# Shaping a nanobody against a DUF6950 protein

The target is a DUF6950 domain-containing protein from Gammaproteobacteria.

Target sequence: MKRKNDWPTELANFLLKTRKTPFKWGENDCCLFAANAILAMGGKDVAKDVRGHYTTAIGARRIMKSLGAANVVELLTQRLGEPDGKLMRGAIVAVESDGQQVAGVFYHKPWALTVNDGLQGMPHESVIASWSLS

Starting nanobody, numbered sequentially along its chain: EVQLVESGGGLVQPGGSLRLSCTASGMIDRISSMGWYRQAPGNQRELAATIFSGGAPHYADSVKGRFTISRDKNTVYLQMNSLKPEDTAVYYCHLILTRRGEGTEEYWGQGTQVTVSS

Predicted structure:
Amino acid sequence: MKRKNDWPTELANFLLKTRKTPFKWGENDCCLFAANAILAMGGKDVAKDVRGHYTTAIGARRIMKSLGAANVVELLTQRLGEPDGKLMRGAIVAVESDGQQVAGVFYHKPWALTVNDGLQGMPHESVIASWSLS
Amino acid sequence: EVQLVESGGGLVQPGGSLRLSCTASGMIDRISSMGWYRQAPGNQRELAATIFSGGAPHYADSVKGRFTISRDKNTVYLQMNSLKPEDTAVYYCHLILTRRGEGTEEYWGQGTQVTVSS
């Protein structure tokens, strides 16, 4: 994946903006957060097929299952390739919290957009897969 | 190369039916979704219906209950019943592929005209 020359600033600005943006299924949610981070850094929209195609958690789950992905790691692997386990600024991560997998982005710590608590910094040990995209 | 070939458009009276089809050919690794967008004169292109690789459909509110999307391998169909003048538009076949490790790729058909007029 290619990044903009100023991608670390763009990613930081994206995180600040996301903290202030209301959670909305199909636009700004736990499933799209990682794809939106990739866009902010200058990458392509890796969620173009699903963006705007669901309005509920149940709808999101139905689409993921229909795409042949049992979990977030499988979905991200289909789109980003095999995880490389490298944890560095701008890496995409899959984190596990309360028995659920969510996609996120690493910027000094793993960040994930959660349904109930918005944008959250997650412990390093919660990362179960990562994609440096270098 | 990926190509989308659409068919089934035409002129129909209100209350009538049409069935659109679109076949994808070429280097098709993995279909993520196929579907139909439409564009009426003076409007922006809008989603009508999408079907995901495992068969889950999604419909715009304006067509729910009247349109049915289905897919057989690389061919997507849109059965359009109870057609209204406001369904008049160019209908574009839409394909999203995933290629291993390379994200998603988007393809569009050249469009087929649907005209609903008495």

All structures and effects on binding described here come from computer modelling, and none has been measured.

## Loop contacts around the target's His53, Asp49 and Arg79

What does Thr50Asn do in the binder's CDR2 loop? It is predicted to be strongly damaging. The original threonine rests against the target's His53 and hydrogen-bonds to it. Asparagine can also form hydrogen bonds but lacks threonine's methyl group, so shape may matter here. The variant cannot be placed reliably on the target, leaving its contacts unknown.

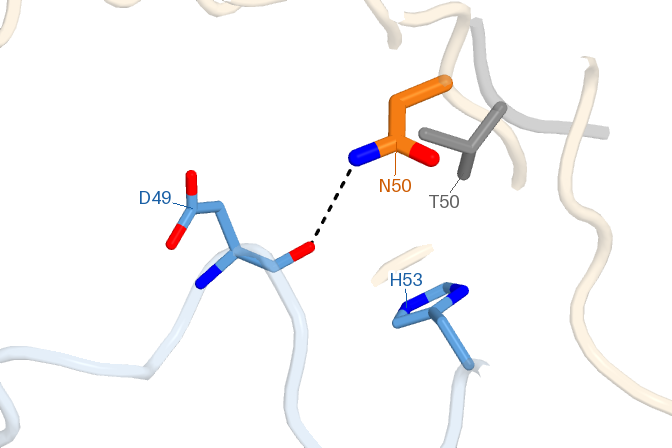
Thr50Asn beside the target's Asp49 and His53, with the old side chain in gray, the new one in orange and target residues in blue. The close-ups each come from a single predicted structure, whose polar contacts are dashed; the description keeps to bonds found in a majority of the models.

How does Gly101Asp fare in CDR3? The result is a large predicted loss. Glycine only grazes the target from Gln78 to Gly81, and the variant yields no dependable complex, so contacts do not explain the drop. The loop may need glycine's backbone freedom, or tolerate the added charge poorly.

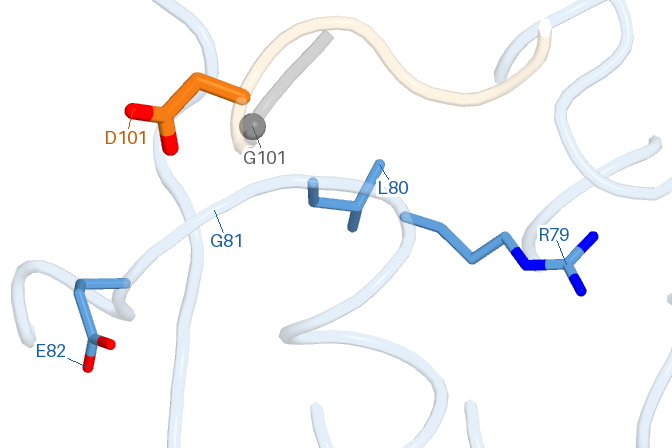
Gly101Asp near the target's Arg79, Leu80, Gly81 and Glu82.

What about Thr104Arg, further along CDR3? This makes a much poorer predicted binder. Threonine hydrogen-bonds to the backbone of the target's Asp45, whereas with arginine the binding arrangement becomes uncertain. A long, positive side chain plausibly fits badly near the target's Lys48 and Arg79.

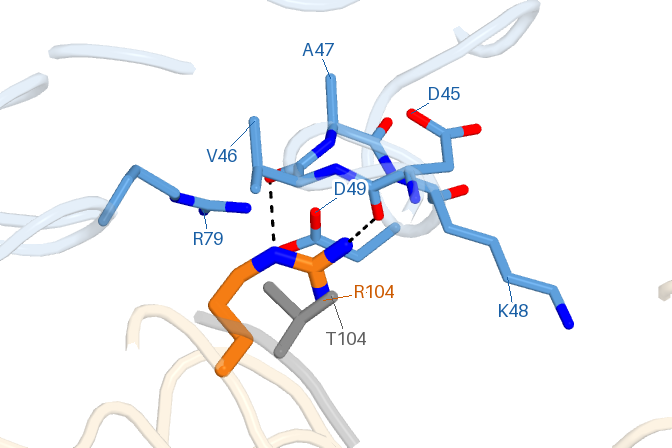
Thr104Arg with the target's Asp45, Val46, Lys48 and Arg79.

How does CDR1 respond to Ser32Gly? The substitution is predicted to be highly deleterious. Serine hydrogen-bonds to the target's Asp49 and Arg79, and glycine has no hydroxyl to offer them. That is a likely cause, although there is no trustworthy model of the variant to confirm it.

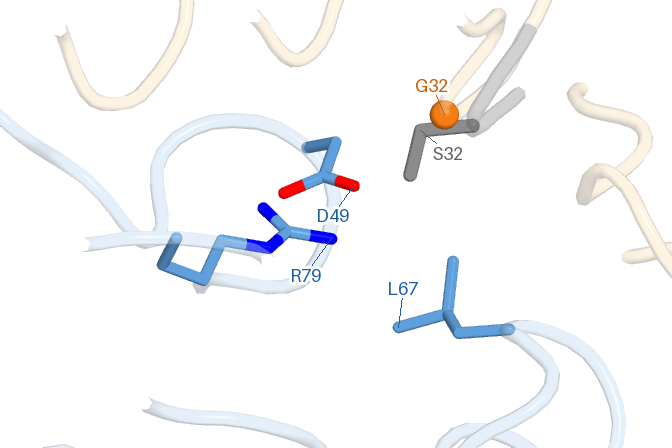
Ser32Gly among the target's Asp49, Leu67 and Arg79.

What happens with Ser32Asp + Thr98Tyr, spanning CDR1 and CDR3? The pair brings a large predicted loss, and the starting design remains the baseline. Aspartate puts a negative charge where serine bonds to the target's acidic Asp49, while tyrosine adds bulk where threonine just brushes the target's Arg79. No convincing complex emerges, and either substitution could be responsible.

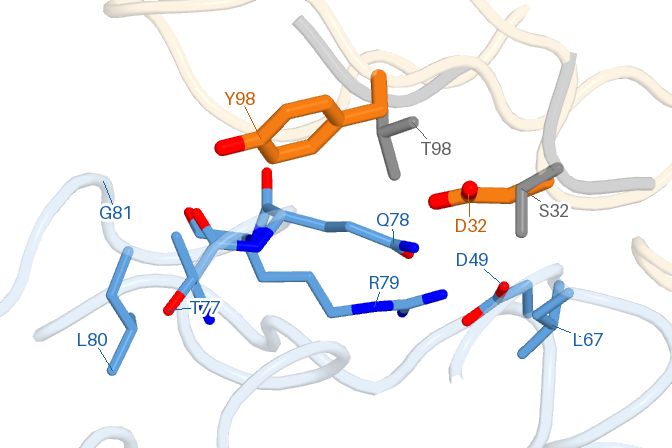
Ser32Asp + Thr98Tyr laid onto the earlier design's pose, near the target's Asp49, Leu67, Gln78 and Arg79.

## CDR3 and CDR1 side chains

What is the effect of Arg100Leu in CDR3? It is predicted to be damaging. Arginine makes only glancing contact with the target's Gln78, and leucine merely skims Thr77, Gln78 and Gly81. These contacts explain little, though a hydrophobic side chain may be a poor choice at a position with so little to bury it against.

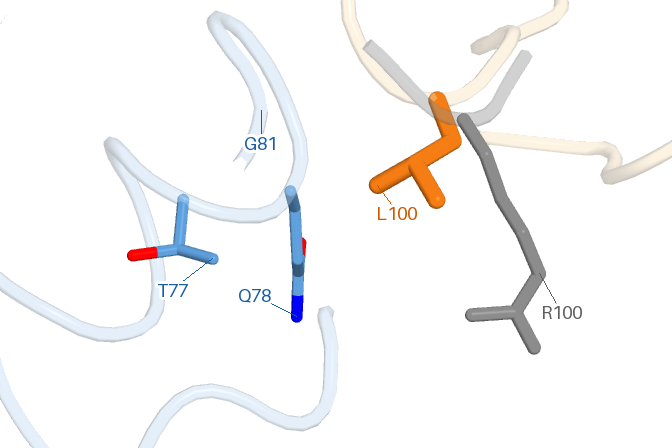
Arg100Leu beside the target's Thr77, Gln78 and Gly81.

How does Thr104Val compare with the baseline? It is predicted to be advantageous and becomes the new baseline. Valine keeps threonine's branched shape but replaces the hydroxyl with a methyl, trading the hydrogen bond to the target's Asp45 backbone for packing against Val46. A compact nonpolar group appears to suit this target loop. Meanwhile, the binder's Arg30 gains a hydrogen bond to target Gln78, and its Ser32 loses the bond to target Arg79.

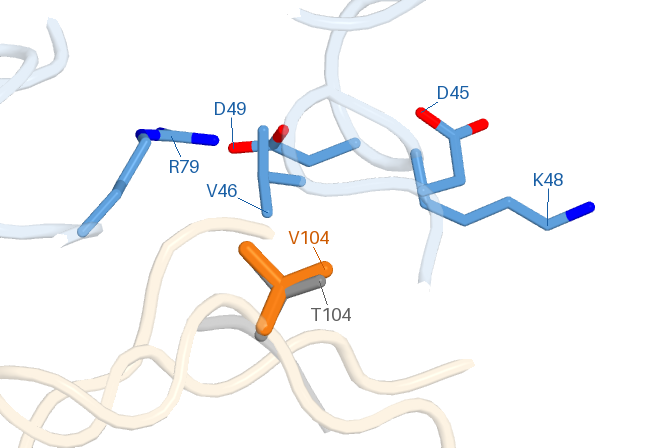
Thr104Val with the target's Asp45, Val46 and Lys48.

What comes of Ser33Val + Val104Ser? The combination is a poorer predicted binder. In CDR1, Val33 presses against the target's Asp49, which serine hardly reached, while Ser104 lies against target Lys48 instead of Val46. Some contacts appear elsewhere, but the binder's Arg30 and Gly103 lose their hydrogen bonds to the target. Giving up the Val46 packing may contribute, though the trial does not separate the substitutions.

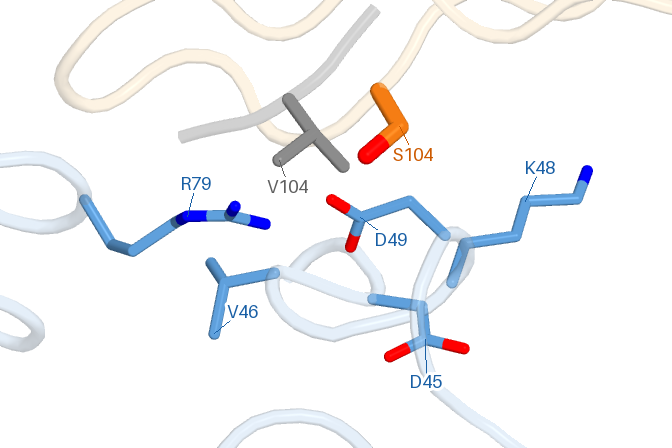
Val104Ser with the target's Asp45, Val46 and Lys48.

Where does Ser32Asn leave the design? It gives a predicted loss. Asparagine preserves serine's hydrogen bond and packing with the target's Asp49 and also reaches Leu67, but the binder's Arg30 loses its bond to target Gln78. The contacts give no clear cause. Taken with the glycine and aspartate variants, the result suggests that a small hydroxyl fits best here.

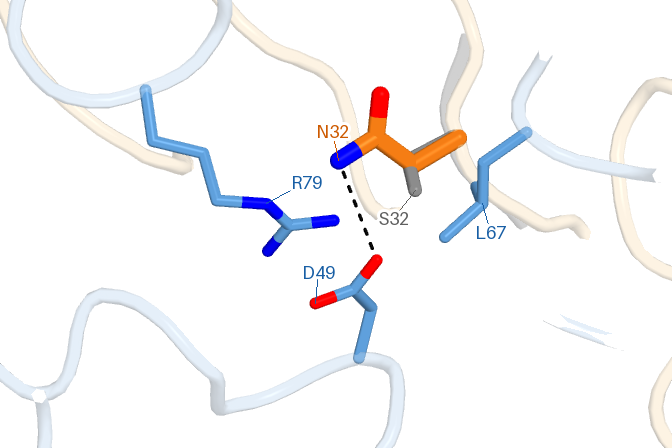
Ser32Asn among the target's Asp49, Leu67 and Arg79.

## Along the target's Ser66 helix and Lys44 loop

What does Gly55Val do to CDR2? It is predicted to be severely deleterious. The glycine backbone hydrogen-bonds to the target's Ser66, as do the binder's neighbouring residues. The valine variant has no reliable placement, but a branched side chain could distort this turn or crowd the target helix.

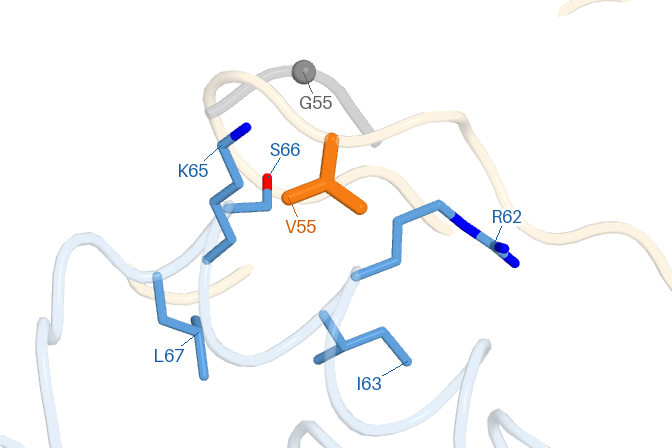
Gly55Val laid onto the earlier design's pose, beside the target's Arg62, Lys65 and Ser66.

How does the CDR3 pair Thr98Leu + Glu105Asp perform? It delivers a predicted gain, and both substitutions join Val104 in the baseline. Leucine lies against the target's Arg79, as threonine did. The shorter Asp105 forms a salt bridge with target Lys44, where glutamate had no lasting partner, and the binder's Glu102 backbone also bonds to that lysine. Elsewhere, hydrogen bonding to target His53 passes from the binder's Thr50 to its His58, and binder Arg30 loses its bond to target Gln78. The salt bridge is an appealing explanation, but neither substitution is tested alone.

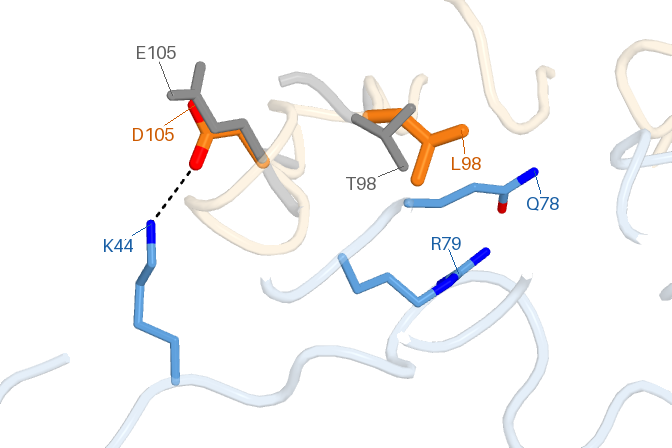
Thr98Leu + Glu105Asp with the target's Lys44, Gln78 and Arg79.

What follows from Gly101Phe + Gly103Ser in the same loop? Together they are predicted to be damaging. Phenylalanine settles against the target's Gly81, which glycine only brushed, but position 103 loses its backbone-to-backbone hydrogen bond with target Arg79. The binder's Glu102 and Asp105 also let go of target Lys44, and its Arg100 loses a salt bridge to target Glu82. This pattern suggests a wider shift in the loop.

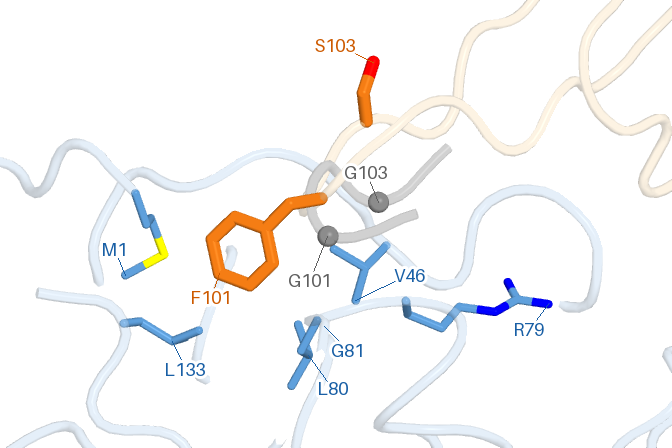
Gly101Phe + Gly103Ser near the target's Val46, Arg79, Leu80 and Gly81.

And Ala56Leu, in CDR2? It is predicted to be beneficial and is carried into the baseline. Leucine keeps alanine's backbone hydrogen bond to the target's Ser66 and adds packing against Arg62, Ile63 and Ser66. Covering more of this helix with a nonpolar side chain seems to outweigh the costs: binder Phe52 loses contact with target Asp49 and Val50, and binder Arg100 loses its salt bridge to target Glu82.

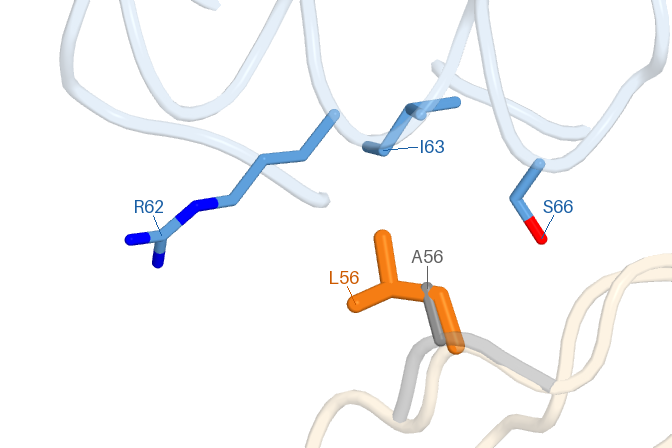
Ala56Leu beside the target's Arg62, Ile63 and Ser66.

## The patch between the target's His53 and Ile63

How does Phe52Leu affect CDR2? It makes a poorer predicted binder. Phenylalanine sits against the target's His53 and Ile63, while leucine touches Val50, Ile63, Ser66 and Leu67 but leaves His53. The binder's His58 also loses its hydrogen bond to that histidine, and framework residue Leu47 no longer rests against it. The aromatic ring may help organize this whole patch in a way that broader aliphatic contact cannot.

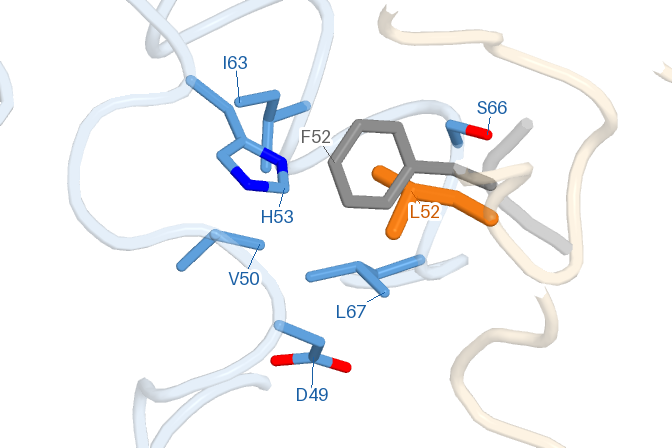
Phe52Leu among the target's Val50, His53, Ile63, Ser66 and Leu67.

What about Phe52Ser at the same site? The predicted loss is large. Serine hydrogen-bonds to the target's Ser66 but gives up the ring's packing on His53 and Ile63. Binder Leu47 again parts from target His53, and binder Gly54 loses a hydrogen bond to target Ser66. A small polar group probably leaves unfilled a space that leucine at least partly occupies.

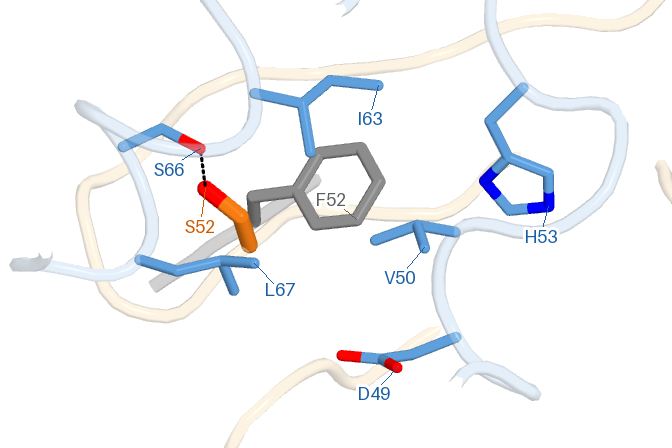
Phe52Ser among the target's His53, Ile63 and Ser66.

## The CDR3 tip beside the target's Arg79

What does Gly101Leu do? It is predicted to be deleterious. Glycine's faint contact with the target's Gln78 to Gly81 stretch gives way to no consistent contact at all, and the binder's Glu102 and Asp105 lose their links to target Lys44. Since this substitution comes alone, it supports the idea that Gly101 lets the loop take a shape that positions its neighbours.

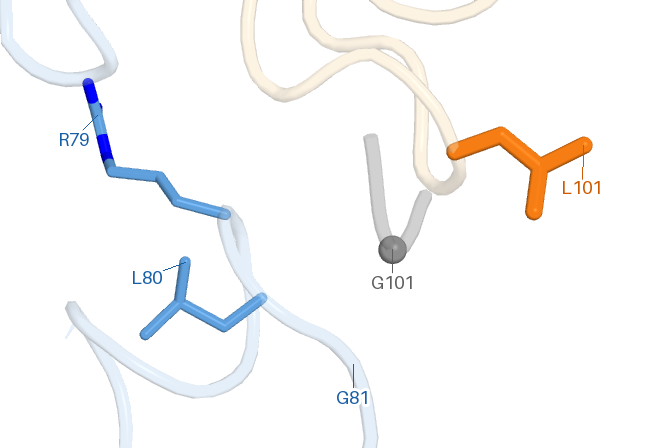
Gly101Leu near the target's Arg79, Leu80 and Gly81.

How does Gly101Ala + Gly103Arg turn out? The pair produces a predicted loss. Neither new residue holds a stable contact, and the backbone bond from position 103 to the target's Arg79 disappears. Binder Leu98 also leaves that arginine, and the links to target Lys44 break as binder Glu102 turns to target Met1. A rearranged loop is again plausible, though either substitution could cause it.

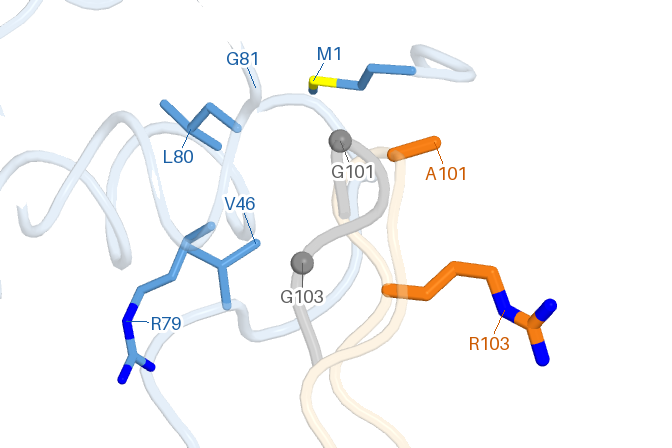
Gly101Ala + Gly103Arg with the target's Met1, Val46, Arg79 and Gly81.

## The interface as a whole

The best design carries Ala56Leu + Thr98Leu + Thr104Val + Glu105Asp. It is a far better predicted binder than the starting nanobody, and its interface is modelled with confidence.

Final sequence: EVQLVESGGGLVQPGGSLRLSCTASGMIDRISSMGWYRQAPGNQRELAATIFSGGLPHYADSVKGRFTISRDKNTVYLQMNSLKPEDTAVYYCHLILLRRGEGVDEYWGQGTQVTVSS

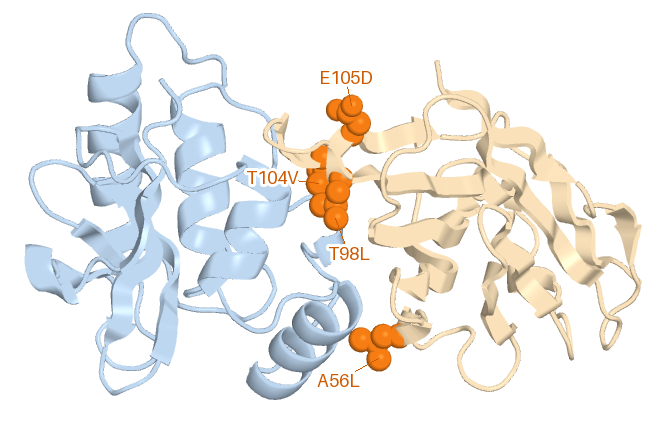
The whole final complex, with the target in pale blue, the binder in pale orange and side chains that differ from the start as orange spheres.

The predictions favor a CDR2 that combines backbone hydrogen bonds with close side-chain packing. Binder residues 53 to 56 bond to the target's Ser66, and a nonpolar leucine at position 56 covers Arg62 and Ile63 on the same helix. The binder's aromatic Phe52 spans the target's Ile63 and His53, with binder Leu47, Thr50 and His58 gathered around that histidine. In CDR1, the small hydroxyl of Ser32 is the preferred partner for target Asp49, while Arg30 bonds to the backbone of target Leu67.

In CDR3, the predictions favor a compact hydrophobic Val104 against the target's Val46. Leu98, lying on target Gln78 and Arg79, and Asp105, paired with target Lys44, are supported as a combination. The binder's acidic Glu106 meets target Lys48, and its Ile96 rests on target Lys48 and Asp49.

The computed losses argue against replacing the binder's Gly55 or Gly101, and probably Gly103, which is only changed in pairs. They also discourage shrinking Phe52, exchanging Ser32, or placing asparagine at 50, leucine at 100 or arginine at 104. Added packing is favored here when it leaves the backbone hydrogen bonds and the contacts around the target's His53 intact.